Interviewer: The target is the blue light- and temperature-regulated antirepressor YcgF: MFLVRLVYASRVSDSLSTDDVAQILEHSRSNNRSHDISGLLCFNHEYFLQCLEGSRARVNALYQRILSDTRHQDILLLSYGEITERNFGRWSMGYIPASSIIRETTMRFSGKSEFNPYEMTGDSAHALLVELARNTPTLE

The starting antibody Fv, numbered sequentially along each chain, is: VH: QITLKESGPTLVKPTQTLTLTCTFSGFSLTEPGIGVSWIRQPPGKALEWLASIRSDDKKSYNPSLKSRLTVTKDTSKNQVVLTMTNMDPVDTATYYCARRDFSATDYWGQGTLVTVSS VL: DIQMTQSPSSLSTSVGDRVTITCRASQDVFAFLAWYQQKPGKAPKLLIYDAAPHSSGVASRFSGSGSGTDFTFTISSLQPEDVATYFCQQGVRDPLTFGQGTKLEIK

Predicted structure:
């Protein structure tokens, strides 16, 4: 089975409550654990940015469910490819609030100081997530 | 400039129904992700969330008080109304209305003290 | 219900000192945690939302950090106008719940 990485962005639905976001995160951790998917989610009140790592079949199946989930809007695939090793293998789904990213870090990976994954390349979005993972305690 | 203001009676007898109106300006309760919450604070005690109503008309209530609470909105008047039945002296508190923007309560009214006594 | 446990309940310290207040949630609140300042006779004022970002007009000496269940609020150099009660609040699940507060005084 090929090991792949998928990076996507989505918008938080206007009808989505904080409880809905919490449920998305909890379900992701449960599903990812049972399917050997690892990843990192960065989010705020407007955006999700997520990286998924795992077997080709499992990651594609998960992305299909994400595409049909009405809680995600304007889903944008930023990159997809085969990889040699996981970056986020220590998490079934790590999470970082985008609002806690300092402007200096955002400017390293974006042309603006404001976090907006729709204005980032897939490579830059992934590099941002790798940087954030370096400084984040593991939360399960 | 965003402002909220509570109005209603300041003295209520036990068993009576309290009706409070929140009148706000500087935002509309039609904006996505925006809500108005009612929160109370008994003298010298912690804040207690009572109810919220969102721009999509979704309502939520503190489960311990749910049977006594009703929240409604009139978006054309920029008003939210809280009704609380069967008032008791333990309900004496300052009542606030406040704007909720997703996870945070960013603007608060000045509050109105409601005293429940015979 | 998510219980918010705040520590310490009161604190007396000197102008210029660093102040640290902690907040623990009984369940994962992710980053949906806010800090409020409340002065006597006034409504709470939002200082910090989503664990770390400042609300508009909030001085740089105030900061927040944490995620999950453990959160910290810091005043880097206490000023006389910072005398108040400080509350944390989880914003993830209804009922929204507040810490009991930390009363900050200058000795």
């Amino acid at each position: 089975m090929f090991l792949v990485r998928l990076v996507y962005a989505s918008r938080v639905s206007d009808s989505l409550s904080t409880d809905d976001v919490a449920q998305i995160l909890e379900h992701s951790r449960s599903n990812n654990r049972s399917h050997d998917i690892s990843g990192l989610l960065c989010f705020n009140h407007e955006y999700f940015l997520q990286c998924l790592e795992g077997s080709r079949a499992r990651v594609n199946a998960l992305y299909q469910r994400i595409l049909s989930d009405t809680r995600h809007q304007d889903i944008l695939l930023l990159s997809y490819g085969e990889i040699t090793e996981r970056n986020f293998g220590r998490w079934s789904m790590g999470y970082i609030p985008a609002s806690s990213i300092i402007r200096e870090t955002t400017m390293r990976f974006s042309g603006k100081s404001e976090f907006n994954p729709y204005e980032m390349t897939g490579d830059s979005a992934h590099a941002l997530l790798v940087e954030l993972a370096r400084n984040t305690p593991t939360l399960e | 400039q965003i402002t909220l203001k509570e109005s209603g009676p300041t003295l209520v007898k036990p068993t009576q129904t309290l009706t409070l109106t929140c009148t706000f300006s500087g935002f509309s309760l039609t904006e996505p992700g925006i809500g108005v919450s009612w929160i109370r604070q008994p003298p010298g005690k912690a804040l207690e969330w009572l109810a919220s109503i969102r721009s999509d008309d979704k309502k939520s209530y503190n489960p311990s008080l749910k049977s006594r609470l009703t929240v409604t909105k009139d978006t054309s008047k920029n008003q939210v109304v809280l009704t609380m039945t069967n008032m008791d002296p333990v309900d004496t508190a300052t009542y606030y209305c406040a704007r909720r923007d997703f996870s945070a309560t960013d603007y608060w009214g000045q509050g109105t003290l409601v005293t429940v006594s015979s | 219900d998510i219980q918010m446990t705040q520590s310490p309940s009161s604190l007396s310290t000197s102008v210029g000192d660093r102040v640290t207040i902690t907040c623990r949630a009984s369940q994962d609140v992710f980053a949906f945690l806010a800090w409020y300042q409340q002065k006597p006779g006034k409504a709470p004022k939002l200082l910090i939302y989503d664990a770390a970002p400042h609300s508009s007009g909030v001085a740089s000496r105030f900061s927040g950090s944490g995620s999950g269940t453990d959160f910290t609020f810091t005043i880097s150099s206490l000023q006389p106008e910072d005398v108040a009660t400080y509350f944390c609040q989880q914003g993830v699940r209804d009922p929204l719940t507040f810490g009991q507060g930390t009363k900050l005084e200058i000795k």

Designer: All structures and effects on binding here are computed predictions, untested by experiment.

Interviewer: Is light p.Ala31Val tolerated without loss of affinity?

Designer: Yes, and predicted affinity even improves, so it enters the working design. Alanine in this CDR-L1 position touches target Pro97, while valine also reaches target Tyr95. The branched side chain probably covers these neighboring rings more fully.

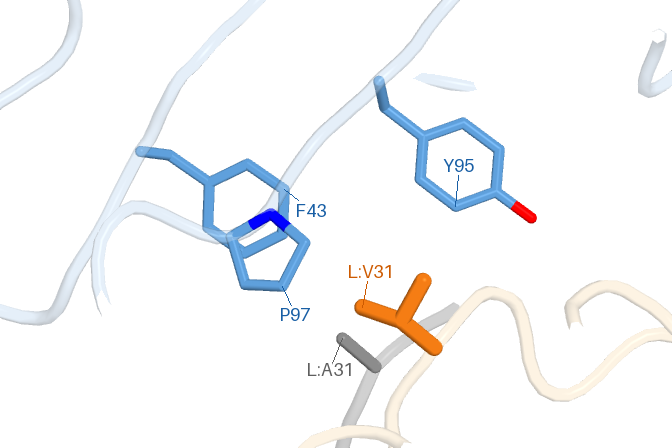
Light p.Ala31Val near target Tyr95 and Pro97, with the old side chain gray, the new one orange and target residues blue. Throughout, dashed lines are the polar contacts of just the one model drawn; the description keeps to bonds found in a majority of the models.

Interviewer: Would dropping light p.Asp28Arg, p.Tyr49Leu and p.Val92Ala mean missing a better binder?

Designer: No, drop this mutant; predicted binding declines sharply. Before, light Asp28 pairs with target Arg29, light Tyr49 rests on target Ser99, and the light Val92 backbone hydrogen-bonds to target Thr18 and Asp19. The mutant cannot be placed reliably. Repulsion between arginines is plausible, but the mutations are not separated.

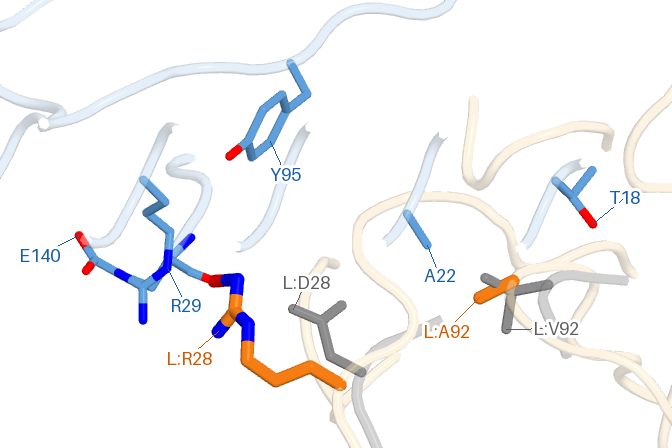
Light p.Val92Ala and p.Asp28Arg with target Thr18, Ala22 and Arg29.

Interviewer: Do heavy p.Pro32Lys and p.Arg54Ile with light p.Arg93Thr make a weaker binder?

Designer: Yes, weaker in the prediction. Heavy Lys32 gains a salt bridge to target Asp14, but heavy Ile54 loses a hydrogen bond to the target Ser15 backbone. Light Thr93 trades salt bridges with target Asp19 and Glu26 for a hydrogen bond to Asp19. The losses seem to outweigh the gain, so the working design stays.

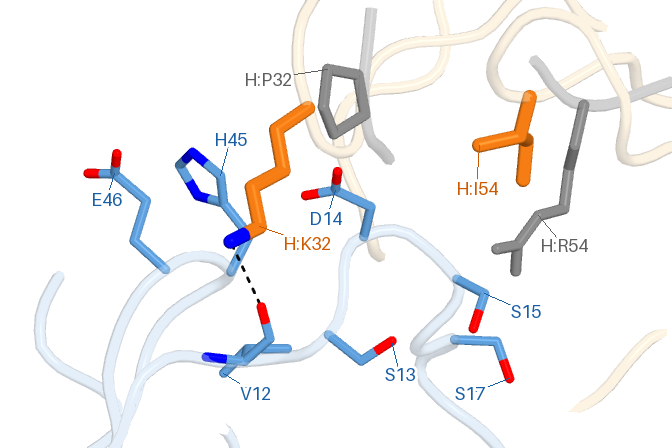
Heavy p.Pro32Lys and p.Arg54Ile with target Val12, Asp14 and Ser15.

Interviewer: How does light p.Arg93Lys fare against the working design?

Designer: It is predicted to fare worse and is set aside. Arginine in CDR-L3 bridges target Asp19 and Glu26 along a helix, whereas lysine merely touches Asp19. Positive charge alone appears insufficient without arginine's reach and broad guanidinium group.

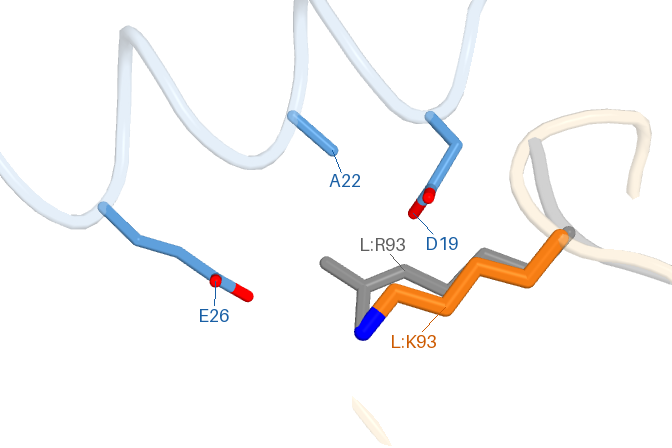
Light p.Arg93Lys with target Asp19, Ala22 and Glu26.

Interviewer: Is heavy p.Gly33Lys with light p.Pro53Thr and p.Gly91Leu tolerated?

Designer: Yes, and modeled affinity rises, so all three carry forward. Where glycine grazes target Asp14, heavy Lys33 lies against target Asp14, Leu16 and His45 and hydrogen-bonds to the Ser13 and His45 backbones. Loop carbonyls are natural partners for its amine. Light Thr53 adds a hydrogen bond to target Ser99. Light Leu91 retains the backbone bond to target Thr18, although light Val92 loses its backbone bonds. No single mutation can take the credit.

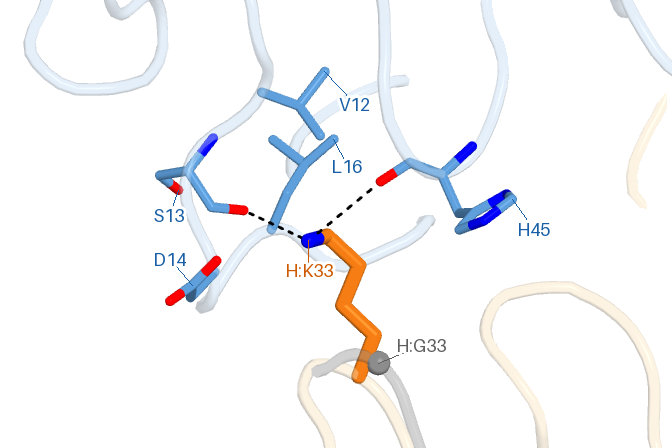
Heavy p.Gly33Lys with target Ser13, Asp14, Leu16 and His45.

Interviewer: Would I miss a better binder by skipping heavy p.Phe102Leu with light p.Phe32Thr and p.Arg93His?

Designer: No, skip it; expected binding is far worse. In the working design, heavy Phe102 covers target Leu16, Ser17, Thr18 and His45, and light Phe32 covers target Thr18, Val21 and Phe43. No dependable pose emerges for the mutant, perhaps because both rings disappear along with light Arg93 and its salt bridges.

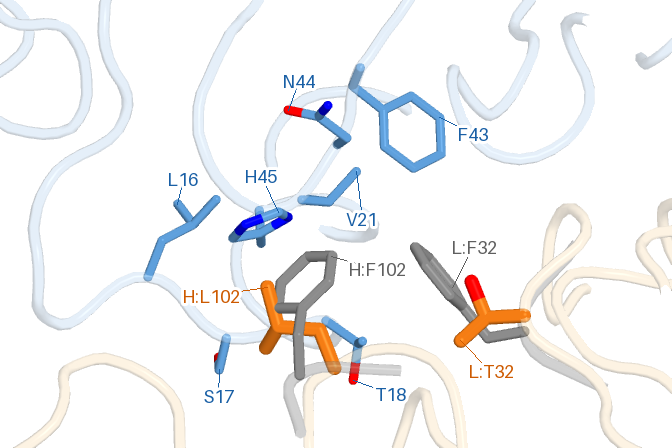
Heavy p.Phe102Leu and light p.Phe32Thr, overlaid on the earlier pose, with target Thr18, Val21, Phe43 and His45.

Interviewer: Do heavy p.Asp101Phe and p.Thr105Ile with light p.Ala52Ser weaken binding?

Designer: No, it is predicted to be stronger, and this becomes the working design. Heavy Asp101 has no stable target contact, but phenylalanine there settles against target His45. Heavy residue 105 stays off the target, light Ser52 only brushes target Ser100, and light Val92 regains its backbone bonds. Ring packing is a plausible explanation, though it is not isolated.

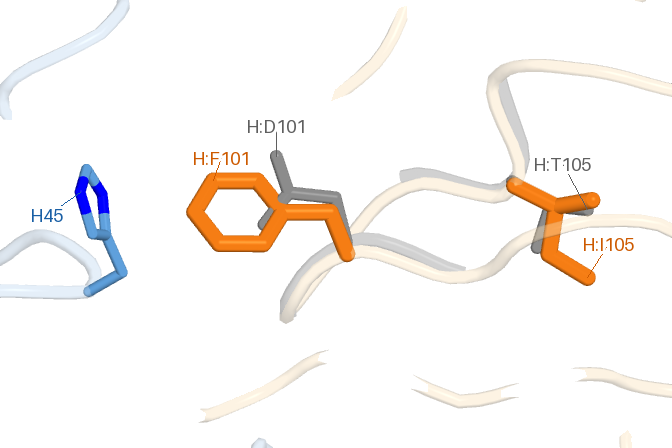
Heavy p.Asp101Phe and p.Thr105Ile with target His45.

Interviewer: How does heavy p.Phe102Leu fare alone?

Designer: It is computed to fare worse, so phenylalanine stays. This CDR-H3 ring spans target Ser17, Thr18, Asn44 and His45, while leucine retains only His45. The site seems to need a broad surface as well as hydrophobicity.

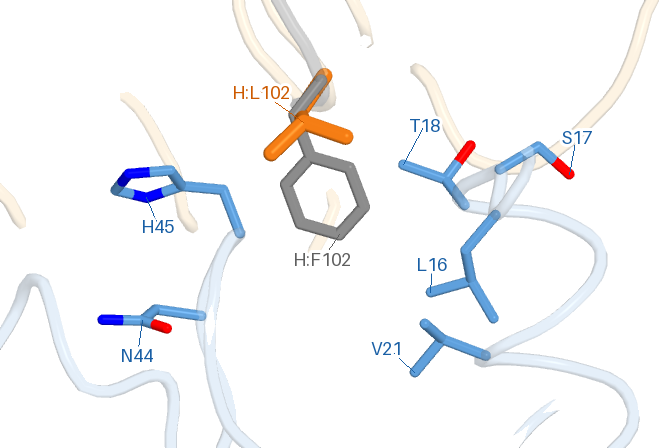
Heavy p.Phe102Leu with target Ser17, Thr18, Asn44 and His45.

Interviewer: Are light p.Asp28Tyr, p.Phe30Leu and p.Asp50Tyr tolerated?

Designer: No, much of the predicted affinity is lost, and none is kept. Light Tyr28 hydrogen-bonds to target Arg29 and Tyr95 but gives up the Arg29 salt bridge. Light Leu30 no longer reaches target Glu26 or Arg29, and light Tyr50 replaces a hydrogen bond to target Ser99 with packing. The new aromatic contacts apparently cannot compensate.

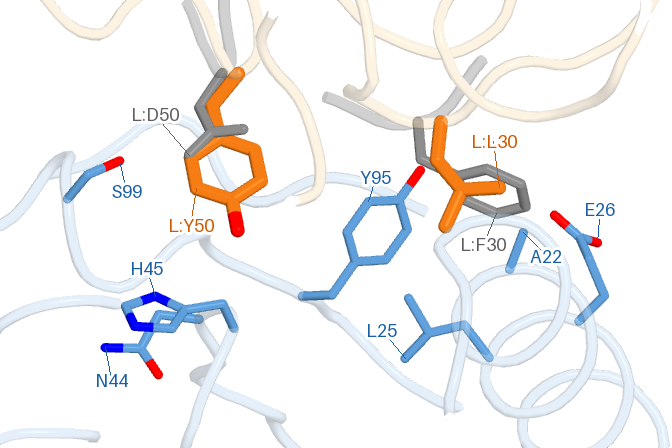
Light p.Phe30Leu and p.Asp50Tyr with target Leu25, Glu26, Tyr95 and Ser99.

Interviewer: If I drop heavy p.Arg100Ile and p.Phe102Trp with light p.Ser55Gln, do I miss a better binder?

Designer: No, predicted binding is about the same, so the working design stands. Heavy Trp102 extends the ring's contacts to target Leu16 and Val21, while heavy Ile100 loses the hydrogen bond to target Thr18. Light residue 55 makes no lasting contact either way. A larger aromatic seems acceptable, at least in this combination.

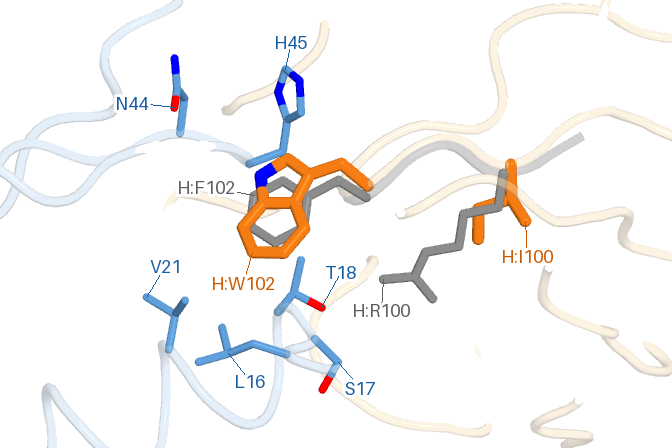
Heavy p.Phe102Trp and p.Arg100Ile with target Leu16, Thr18, Val21 and His45.

Interviewer: Do heavy p.Phe102Glu and p.Ser103Gly with light p.Leu91Ala make a weaker binder?

Designer: Yes, far weaker as modeled, so they are left out. Heavy Glu102 hydrogen-bonds to target Thr18 but loses the ring's packing. Light Ala91 and heavy Arg100 lose their bonds to that threonine, which heavy residue 103 only skims before and after. Putting a charge in place of the ring probably contributes.

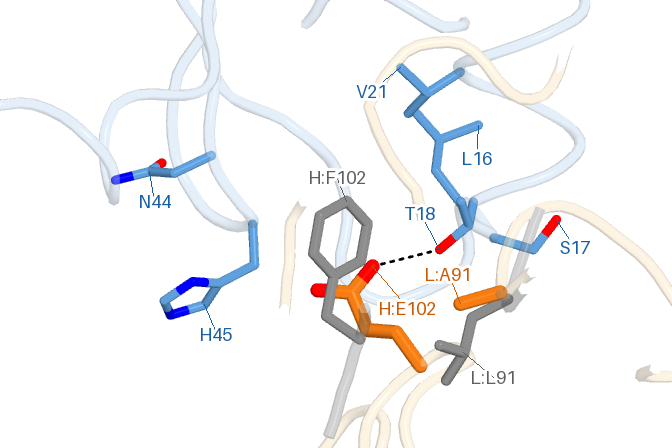
Heavy p.Phe102Glu and light p.Leu91Ala with target Thr18, Asn44 and His45.

Interviewer: How do heavy p.Pro32Ala and p.Ile105Thr with light p.His54Leu compare?

Designer: They fare about equally in the prediction and are not adopted. Heavy Ala32 touches target Asp14 as proline does, and the other two positions stay off the target. Light Val92 loses its backbone bonds without evident cost. Heavy Ile105 looks dispensable.

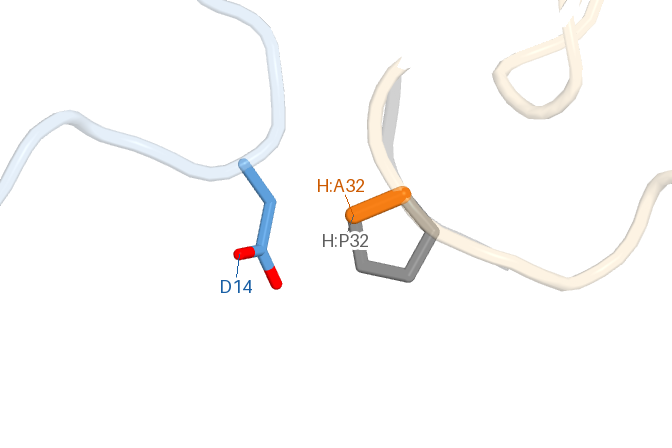
Heavy p.Pro32Ala with target Asp14.

Interviewer: Are the reversions heavy p.Lys33Gly and p.Phe101Asp with light p.Thr53Pro tolerated?

Designer: No, computed affinity falls, so the working design holds. Heavy Gly33 loses the bonds to the target Ser13 and His45 backbones, and heavy Asp101 leaves His45. Light Pro53 touches target Ser99 and Ser100 without threonine's hydrogen bonds. This supports the replaced residues as a group, without ranking them.

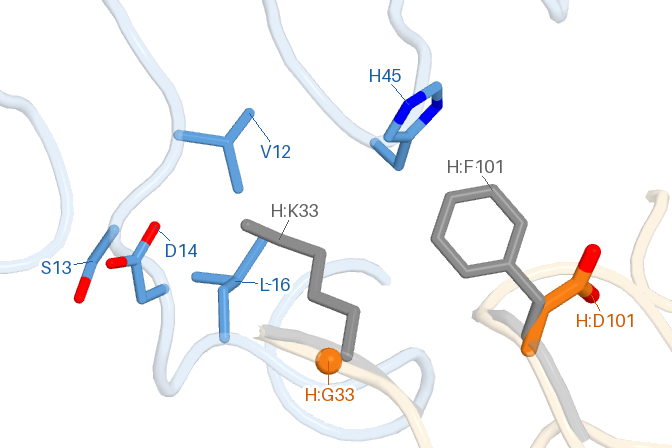
Heavy p.Lys33Gly and p.Phe101Asp with target Ser13, Asp14 and His45.

Interviewer: Would leaving out heavy p.Pro32Tyr cost me a better binder?

Designer: No, it is expected to bind about the same, so proline stays. Tyrosine likewise rests on target Asp14, while neighboring heavy Lys33 shifts a bond from the backbone of target His45 to that of Asp14. The position appears permissive about size.

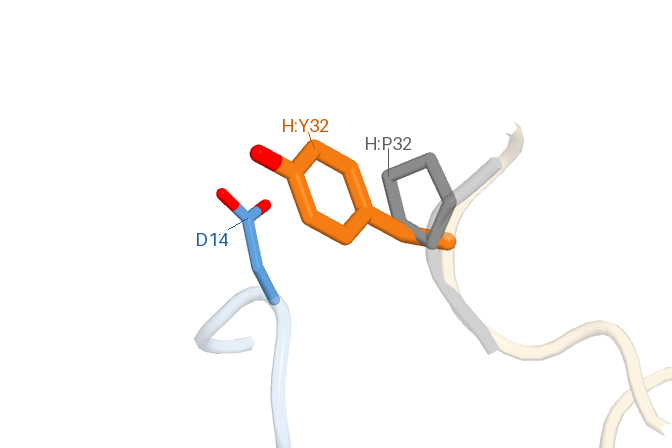
Heavy p.Pro32Tyr with target Asp14.

Interviewer: Does light p.Asp28Glu weaken the binder?

Designer: Not weaker, just equivalent in the prediction, and aspartate remains. Either acid forms the salt bridge with target Arg29, suggesting that charge matters more than length here.

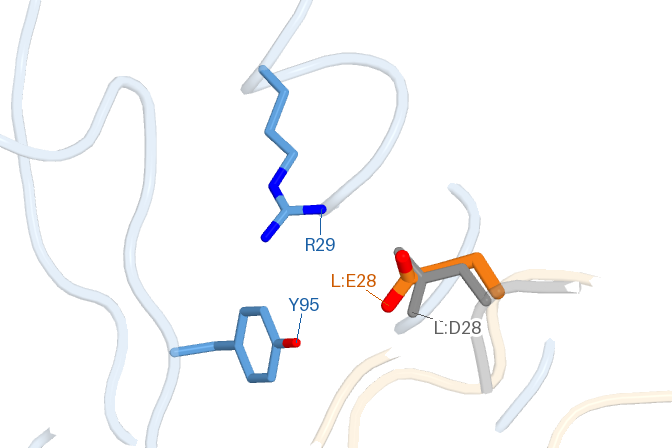
Light p.Asp28Glu with target Arg29 and Tyr95.

Interviewer: How does light p.Asp50Lys fare?

Designer: It is predicted to fare far worse and is discarded. This CDR-L2 aspartate sits against target Pro97 and hydrogen-bonds to target Ser99, whereas lysine hardly engages either. Light Tyr49 and Thr53 also lose contacts with that serine. A long, positive side chain may unsettle the whole patch.

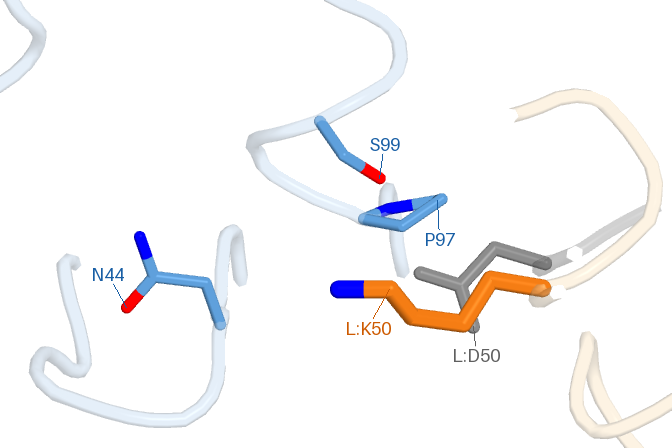
Light p.Asp50Lys with target Asn44, Pro97 and Ser99.

Interviewer: Is heavy p.Arg100Gly tolerated?

Designer: Yes, with predicted affinity essentially unchanged, though it is not carried forward. Glycine loses the hydrogen bond to target Thr18, as isoleucine does. The contacts do not explain why that costs so little.

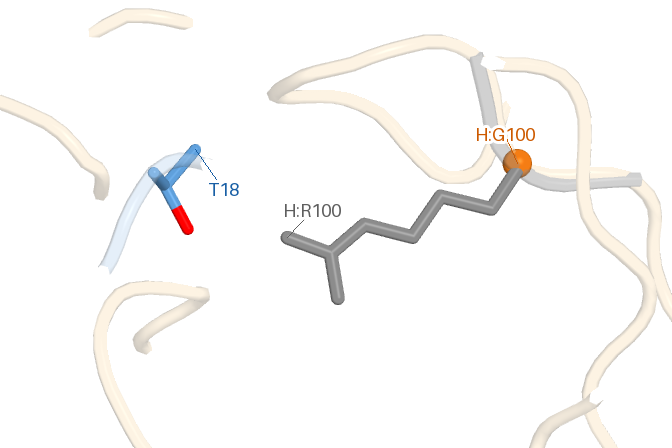
Heavy p.Arg100Gly with target Thr18.

Interviewer: Which design is best overall?

Designer: The working design with heavy p.Gly33Lys, p.Asp101Phe and p.Thr105Ile and light p.Ala31Val, p.Ala52Ser, p.Pro53Thr and p.Gly91Leu. It is predicted to bind far better than the start, with a confidently modeled interface.

Its sequence is: VH: QITLKESGPTLVKPTQTLTLTCTFSGFSLTEPKIGVSWIRQPPGKALEWLASIRSDDKKSYNPSLKSRLTVTKDTSKNQVVLTMTNMDPVDTATYYCARRFFSAIDYWGQGTLVTVSS VL: DIQMTQSPSSLSTSVGDRVTITCRASQDVFVFLAWYQQKPGKAPKLLIYDASTHSSGVASRFSGSGSGTDFTFTISSLQPEDVATYFCQQLVRDPLTFGQGTKLEIK

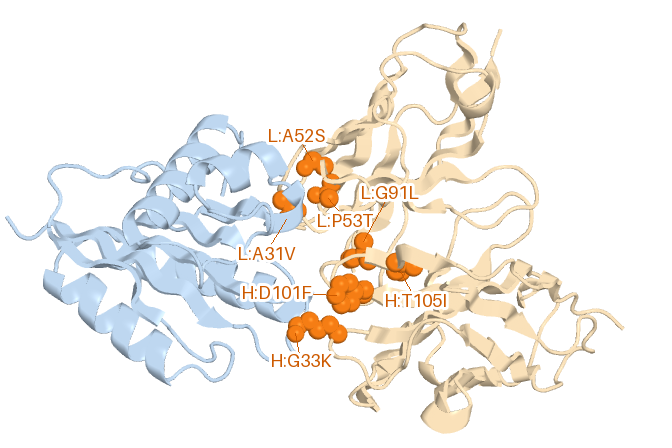
The final complex, with the target pale blue, the binder pale orange and side chains that differ from the start as orange spheres.

Interviewer: What does this target want from a binder?

Designer: The predictions favor complementary charges along the target helix: light Arg93 for target Asp19 and Glu26, and either acid at light 28 for target Arg29. They also favor a broad aromatic at heavy 102, light Val31 against target Tyr95 and Pro97, and light Asp50 beside target Ser99.

Combined mutants give less direct support to heavy Lys33 and light Thr53 as hydrogen-bonding partners, to light Leu91, and to phenylalanines at heavy 101, light 30 and light 32. Heavy 32, 100 and 105 look more forgiving. The predictions disfavor lysine at light 50 or 93, and replacing the ring at heavy 102 with leucine or, probably, an acid.